# Edits to a nanobody directed at a bacterial helix-turn-helix transcriptional regulator

The target was a bacterial helix-turn-helix transcriptional regulator, or possibly one domain of it: MEYYQKQPHQGKYKNPTDCPVINTLSLISGKWKMVIFWAIVNDINRFGAIMKAVPDISKRMLTKELRELEMDELVSRQVYAEVPPRVEYSLTDRGKSLMPILEEMKRWGEMNFDQSSTQAYK

The starting nanobody, numbered sequentially along its chain, was: QVQLQESGGGLVQPGGSLRLSCAASGSTISNYFMGWYRQAPGKQRELVAAIGDYGSTEYADSVKGRFTISRDNAKNTVYLQMNSLKPEDTAVYYCTALDLIDEDTYWGQGTQVTVSS

Predicted structure:
């Protein structure tokens, strides 16, 4: 009997129309998910390395966020059989499919926010 | 730090079964990557089986289909069920815990498994 994964986080936000845009945003919302996602995109893909790269995240919180990203099928974990075993995280095909969307959000932000008012300015 | 104690080793005839246990103390195993390694006399230590904190498993080709790793987080214990044992399975078996944050590996003292007629 095959194991079926639970559906991604749908309906986290109360939305009477079950809007696809809101459902997409709910996959990547929150304080930590985007930072963790971009770390993995940049080959910072082992638990300890991600934890060092994401300021102020606790072990408990990183564990929770990675589990949610796995449950939503955006990230997968790979075990390499060596002595000792090595564990790496990577994007799934579904996770990779978000990249064009995120790049367009970045372009929109660059065009629509004043550089003097952004976090990139001190 | 986690401390690991193996048990369940012994002498068994070819074709027999044993169940190894690894009891952990000092820390819960729920967030560790757990495993079993073995070392036969004159050979290098090798991976036998591993089980992730989410339950995913990995096996050496030589034991696939014969050995099963499992974890019981409530008992803070990892098991290795060894079936259809062969003389080449004779070794000291070590339990391991991999800390995902600092990537340190913790080892038990080992338990002897001897398969002979």
């Amino acid at each position: 009997m095959e194991y079926y994964q639970k559906q991604p986080h749908q309906g986290k936000y109360k939305n009477p129309t079950d809007c696809p845009v809101i459902n997409t945003l709910s996959l990547i919302s929150g304080k930590w998910k985007m930072v963790i996602f971009w770390a993995i995109v940049n080959d910072i893909n082992r638990f300890g390395a991600i934890m060092k790269a994401v300021p102020d995240i606790s072990k408990r919180m990183l564990t929770k966020e990675l589990r949610e990203l796995e449950m939503d099928e955006l990230v997968s974990r790979q075990v390499y059989a060596e002595v000792p075993p090595r564990v790496e995280y990577s994007l799934t095909d579904r996770g990779k499919s978000l990249m064009p969307i995120l790049e367009e959000m970045k372009r929109w932000g660059e065009m629509n926010f004043d550089q003097s008012s952004t976090q990139a300015y001190k | 730090q986690v401390q690991l104690q193996e048990s369940g080793g012994g002498l068994v005839q070819p074709g027999g079964s044993l169940r190894l246990s690894c009891a952990a103390s000092g820390s819960t195993i729920s967030n560790y990557f757990m495993g079993w390694y073995r070392q036969a006399p004159g050979k290098q230590r090798e991976l036998v089986a591993a089980i992730g904190d989410y339950g995913s498993t990995e096996y050496a080709d030589s034991v696939k289909g014969r050995f099963t790793i499992s974890r019981d987080n409530a008992k803070n214990t990892v098991y290795l069920q060894m079936n259809s044992l062969k003389p080449e399975d004779t070794a000291v078996y070590y339990c391991t815990a991999l800390d995902l944050i600092d990537e340190d590996t913790y080892w038990g003292q080992g338990t002897q498994v001897t398969v002979s007629s």

Nothing was measured experimentally; all structures and effects on binding are computational predictions.

## 1. L100V/E103D

The L100V/E103D mutant was predicted to bind about as well as the starting design, which remained the running best. Both edits shortened CDR3 side chains while preserving their chemistry. Neither design could be placed reliably on the target, so no contacts could be compared.

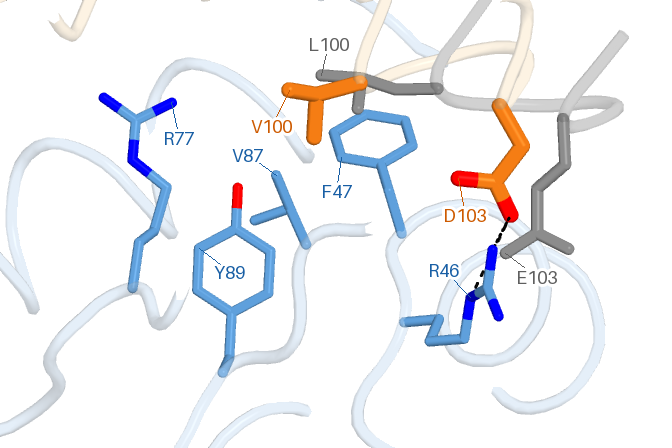
L100V/E103D near target Arg46, Phe47 and Val87, with old side chains in gray, new ones in orange and target residues in blue. Dashes in these pictures mark polar contacts in a single prediction; the text counts only contacts that most of the models share.

## 2. D53K/I101M

D53K/I101M was predicted to impair binding and was dropped. It reversed a charge in CDR2 and replaced a branched CDR3 side chain with a more flexible one. The binding mode remained uncertain, leaving the decline unexplained.

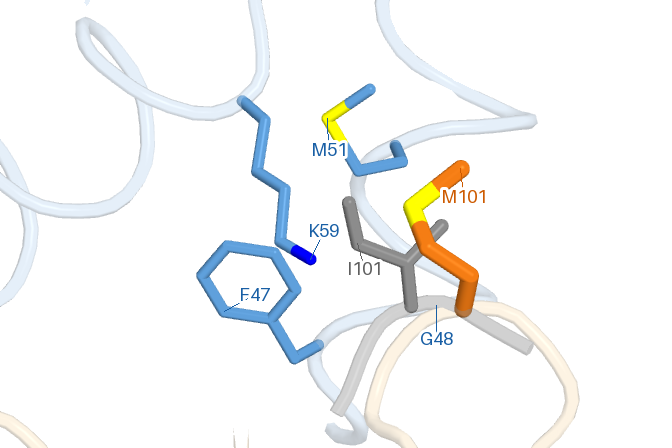
I101M with target Phe47, Gly48, Met51 and Lys59.

## 3. D53Y/L98F

Introducing aromatic rings into CDR2 and CDR3 through D53Y/L98F was predicted to be deleterious. Again no dependable pose emerged. Like the previous mutant, this one removed the binder's Asp53, hinting that the acid mattered.

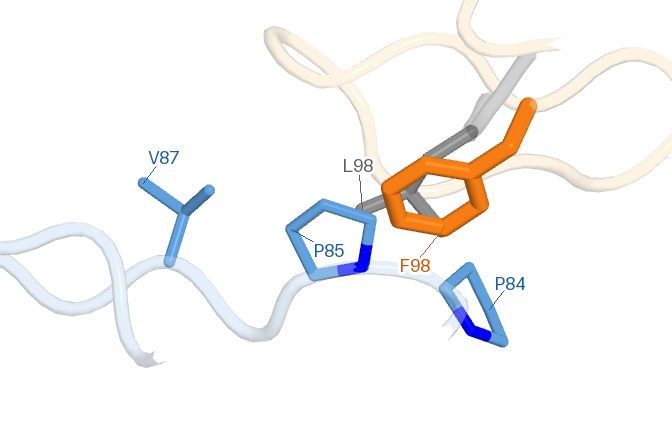
L98F with target Pro84, Pro85 and Val87.

## 4. E103D

On its own, E103D was predicted to improve binding, and it became the running best. A well-defined complex appeared, with the binder's Asp103 forming a salt bridge to Arg46 in a target loop. Aspartate is one methylene shorter than glutamate and may have held the charge in a better position. The accompanying L100V had apparently masked this benefit in mutant 1.

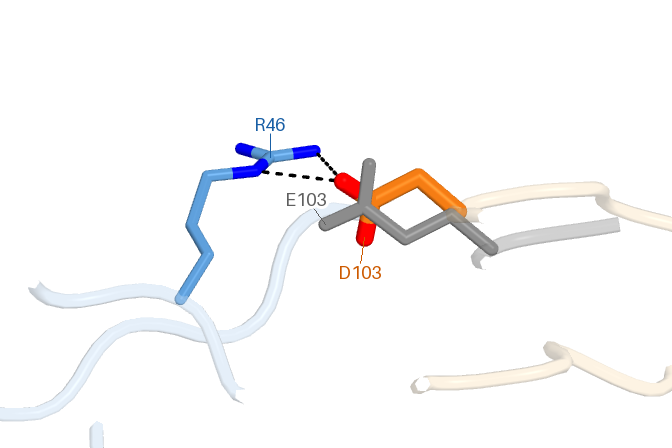
E103D with target Arg46.

## 5. D103T

D103T was predicted to impair binding severely. Threonine is compact but uncharged and could not reproduce the salt bridge to target Arg46. The pose became uncertain, suggesting that this ion pair helped to anchor CDR3.

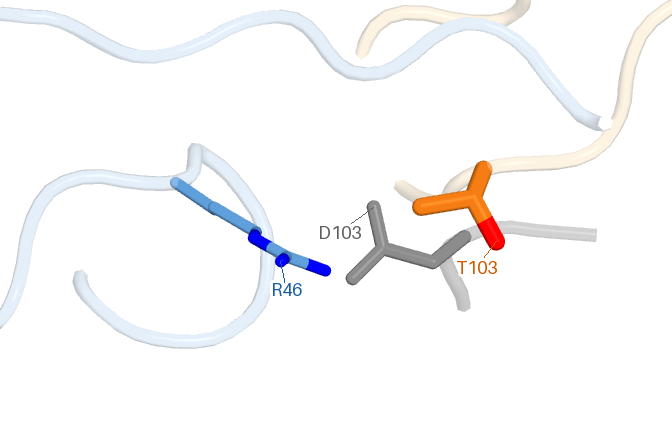
D103T with target Arg46.

## 6. D103Q

The D103Q mutant was expected to be a weaker binder than the running best. Glutamine can form hydrogen bonds but lacks the charge that paired with target Arg46, and it gave no reliable pose. Taken with glutamate and threonine, this implied a need for both negative charge and short reach, and Asp103 was retained.

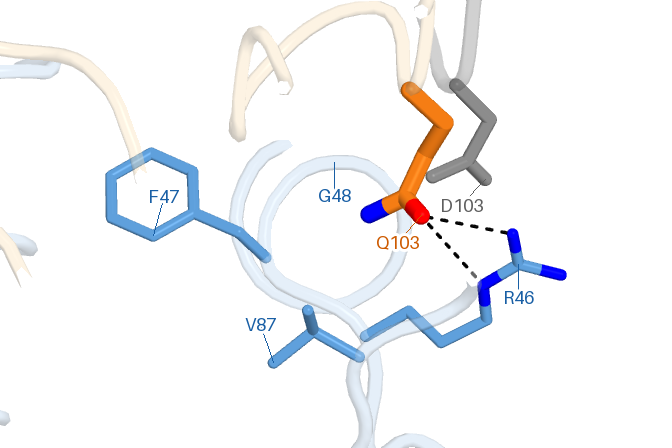
D103Q with target Arg46, Phe47 and Val87.

## 7. D53R/T105S

Together, D53R/T105S were predicted to be deleterious. In the running best, Asp53 formed a salt bridge with Arg77 on a target strand, while Thr105 in CDR3 rested against target Pro85. Repulsion between arginines or loss of the threonine methyl could each explain why the mutant had no settled orientation.

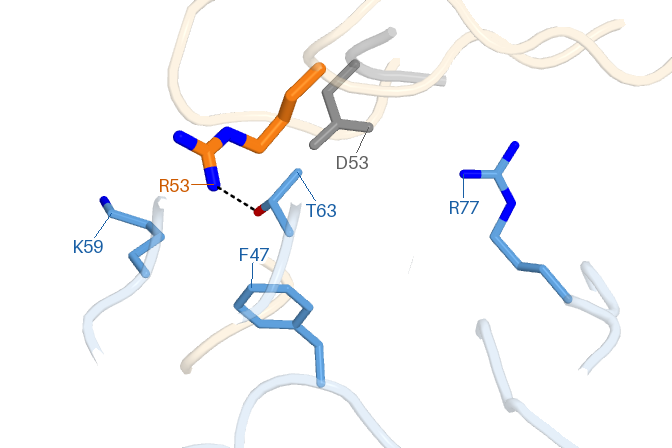
D53R with target Phe47, Lys59, Thr63 and Arg77.

## 8. L100P

L100P was predicted to impair binding. The binder's Leu100 had nestled against target Phe47 and Val87 and made a main-chain hydrogen bond with target Gly48. Proline lacks an amide hydrogen and restricts the backbone, which may explain why the mutant could not be positioned with confidence.

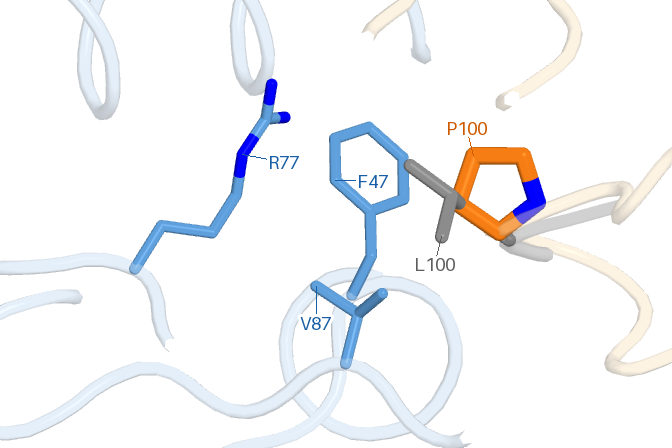
L100P laid onto the earlier design's pose, with target Phe47, Arg77 and Val87.

## 9. G52L/L100V

G52L/L100V was predicted to be neutral and was not carried forward. In CDR2, Leu52 lay against target Arg77 and Val79, where glycine had only grazed Arg77. Val100 preserved the interactions with target Phe47 and Gly48 but no longer reached Val87. The binder's Phe33 left target Arg77 and Val79, and its Leu98 exchanged target Val87 for Pro85. Gains and losses seemed to cancel.

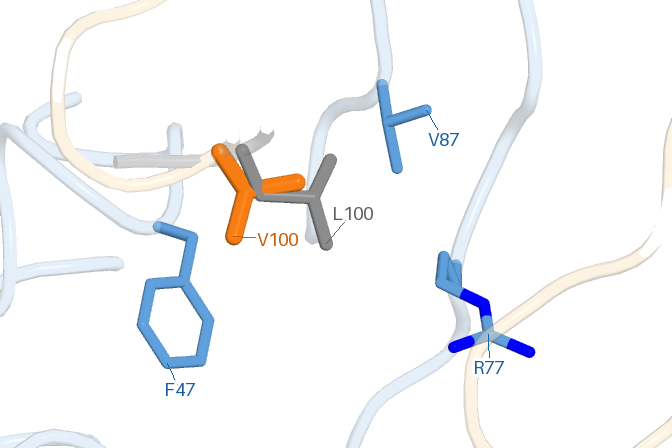
L100V with target Phe47, Arg77 and Val87.

## 10. Y54D/L100V

Y54D/L100V was predicted to improve binding greatly and became the running best. In CDR2, Tyr54 had leaned on target Arg67 and Arg77 and hydrogen-bonded to Glu70, whereas Asp54 made no lasting contact. The pose shifted, and position 100 left target Phe47, Gly48 and Val87 for Arg77.

The binder's Phe33, Tyr37 and Leu98 gained contacts with target Ala81, Glu82 and Pro85, respectively. Meanwhile, Phe33 lost target Arg77 and Val87, and the Asp53 salt bridge disappeared. Removing the bulky tyrosine may have let the nanobody settle against the Ala81–Pro85 loop, although neither edit was tested alone.

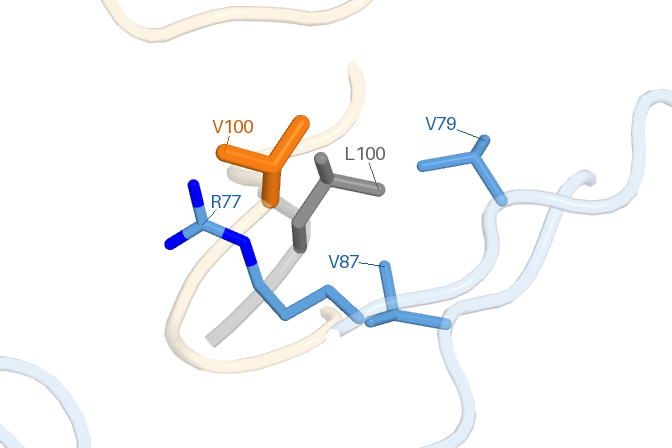
L100V with the old binder laid onto the new pose, beside target Arg77, Val79 and Val87.

## 11. F33Y/D103F

The F33Y/D103F mutant was expected to be a much weaker binder, and its pose was unresolved. Phe33 in CDR1 had covered target Val79 and Ala81. Asp103 had paired with target Arg46 and both touched Val87 and hydrogen-bonded to its backbone. A phenyl ring at 103 could make neither polar interaction, a plausible cause given the earlier substitutions there.

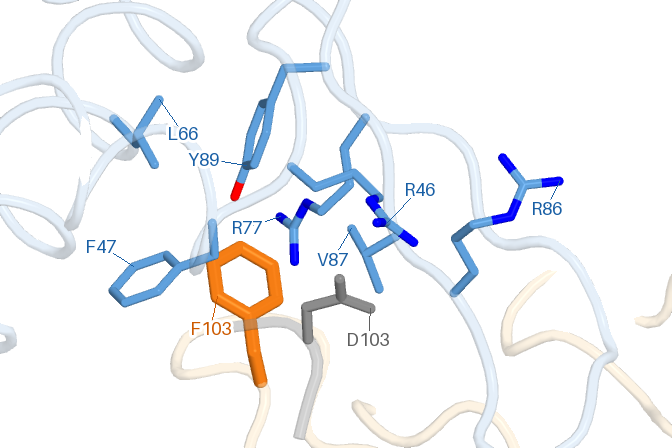
D103F with target Arg46, Phe47, Arg86 and Val87.

## 12. F33Y/I101V

F33Y/I101V was predicted to be deleterious. Tyr33 kept the contacts with target Val79 and Ala81. Val101 retained target Thr63 and a backbone hydrogen bond to Tyr89, but lost isoleucine's contact with Arg67. Shorter reach toward the target helix may have been responsible, though a cost from the tyrosine hydroxyl could not be excluded.

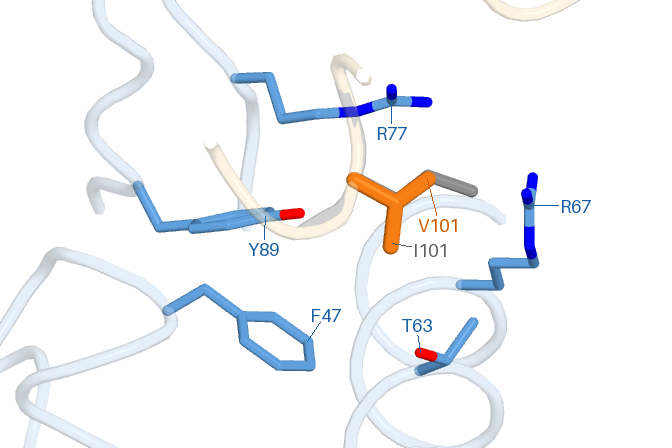
I101V with target Thr63, Arg67 and Tyr89.

## 13. G52S/D102T

The G52S/D102T pair was predicted to be beneficial and was carried forward as the running best. Neither glycine nor serine at 52 engaged the target persistently. Thr102 stayed against target Phe47 and Lys59, giving up the aspartate's salt bridge to the lysine. The binder's Phe33 and Thr96 gained target Pro85, and its Val100 gained Val79. An uncharged residue may have suited the neighboring aromatic ring, or serine may have adjusted CDR2; the effects were not separated.

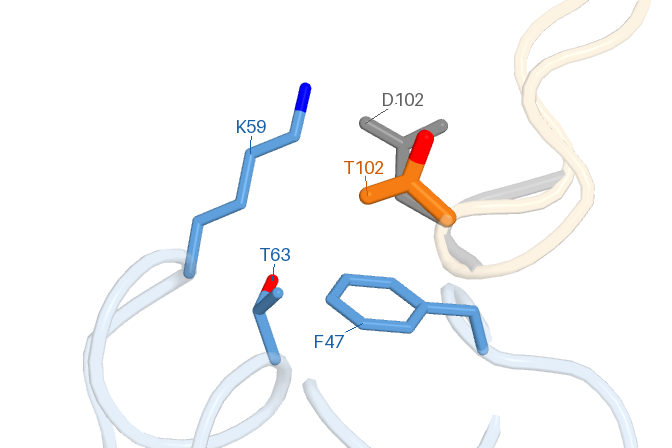
D102T with target Phe47, Lys59 and Thr63.

## 14. N31T/T105V

N31T/T105V was predicted to leave binding essentially unchanged, so the running best stood. Position 31 in CDR1 had no stable partner before or after. Val105 lost threonine's hydrogen bond to the backbone of target Pro85 but touched both Pro84 and Pro85, while the binder's Leu98 gained target Val79. Added nonpolar contact may have offset the lost bond.

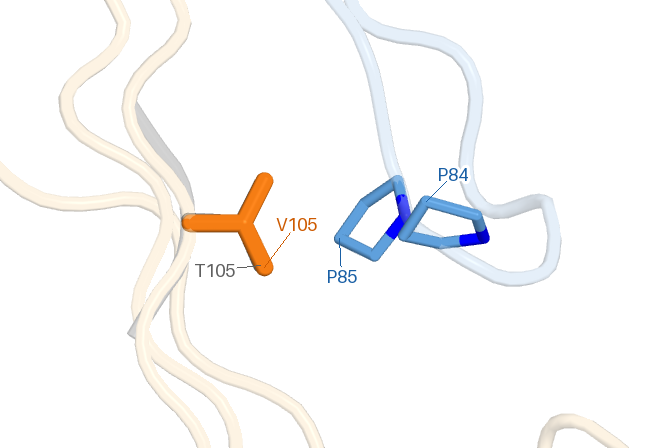
T105V with target Pro84 and Pro85.

## 15. E58F/T102L

For E58F/T102L, the prediction was a marked impairment of binding. Glu58 in CDR2 had only skimmed target Ala81, while Thr102 had sat against target Phe47 and Lys59. Both replacements were bulkier and more hydrophobic, but without a trustworthy model of the complex neither could be singled out.

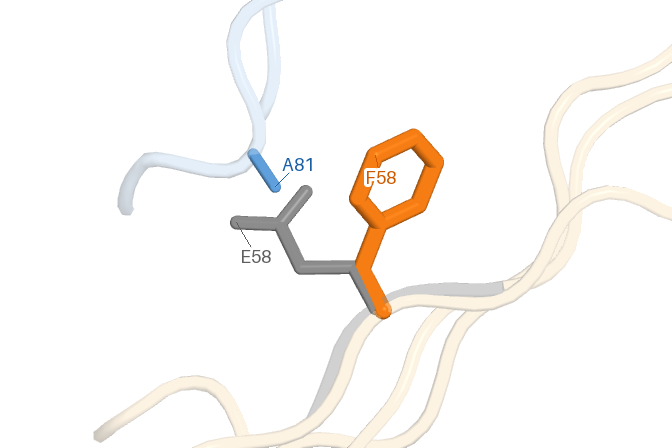
E58F laid onto the earlier design's pose, with target Ala81.

## 16. D53L/L98V

D53L/L98V was expected to yield a weaker binder. The salt bridge from Asp53 to target Arg77, present again in the running best, was abolished, and Leu53 found no steady partner. Leu98 had spanned target Pro85, Arg86 and Val87, but valine reached only Pro85.

The binder's Phe33 and Thr96 also lost target Pro85, and its Trp107 lost Pro84. New contacts from Ile101 to target Phe47 and from Asp103 to target Arg86 apparently did not compensate.

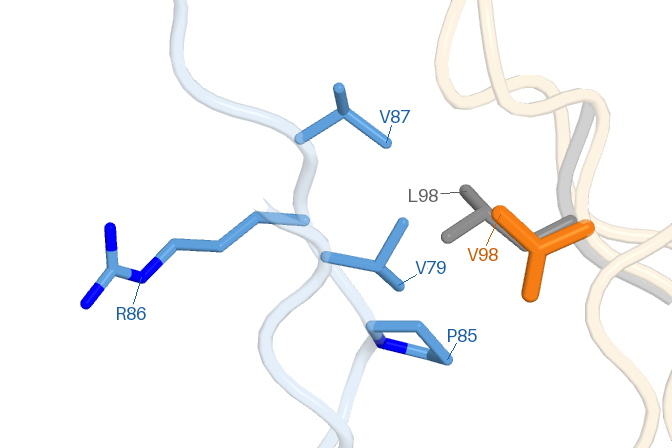
L98V with target Val79, Pro85, Arg86 and Val87.

## 17. T102L/D104S

T102L/D104S was predicted to impair binding. Leu102 maintained the contacts with target Phe47 and Lys59, but Ser104 lost the aspartate's salt bridge to Lys59 and disengaged. The binder's Phe33 and Thr96 left target Pro85, and its Ile101 left target Arg67. The missing charge was a plausible cause, although leucine had also appeared in the unfavorable mutant 15.

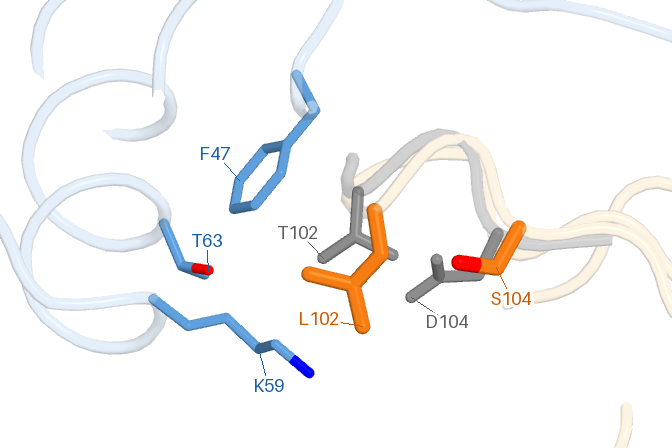
T102L/D104S with target Phe47, Lys59 and Thr63.

## What the predictions favor for this target

The best design overall was mutant 13, which carried G52S/Y54D/L100V/D102T/E103D. It had a confidently modelled interface and was expected to bind far more strongly than the starting nanobody.

Its sequence was: QVQLQESGGGLVQPGGSLRLSCAASGSTISNYFMGWYRQAPGKQRELVAAISDDGSTEYADSVKGRFTISRDNAKNTVYLQMNSLKPEDTAVYYCTALDVITDDTYWGQGTQVTVSS

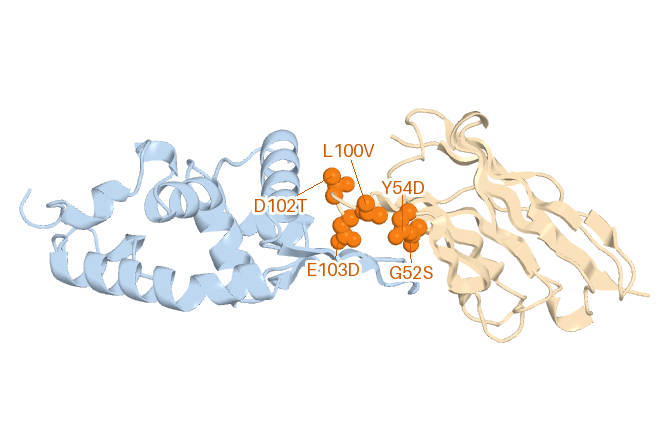
The whole final complex, with the target in pale blue, the binder in pale orange and side chains differing from the start as orange spheres.

The predictions favored short acidic side chains opposite the target's basic residues. The clearest case was Asp103 facing Arg46. Asp53 facing Arg77 and Asp104 facing Lys59 were supported only by paired edits. Not every salt bridge was needed, since Thr102 served beside target Phe47 and Lys59 without a charge.

The target's Val79–Val87 stretch favored nonpolar and aromatic partners. The binder's Phe33, Thr96, Leu98 and Thr105 gathered around Pro85, with valine apparently tolerated at 105. Framework residues extended this surface: Tyr37 met target Glu82, Val83 and Pro85, Arg45 met Val83, Leu47 met Ala81, and Trp107 met Pro84. Val100 and Ile101 made backbone hydrogen bonds to target Arg77 and Tyr89, respectively, with the isoleucine side chain reaching Thr63 and Arg67.

The models argued against replacing Asp103 or placing proline at 100. Less certainly, they disfavored removing the acids at 53 and 104, shortening Leu98 or Ile101, introducing tyrosine at 33 or leucine at 102, and retaining the bulky tyrosine at 54.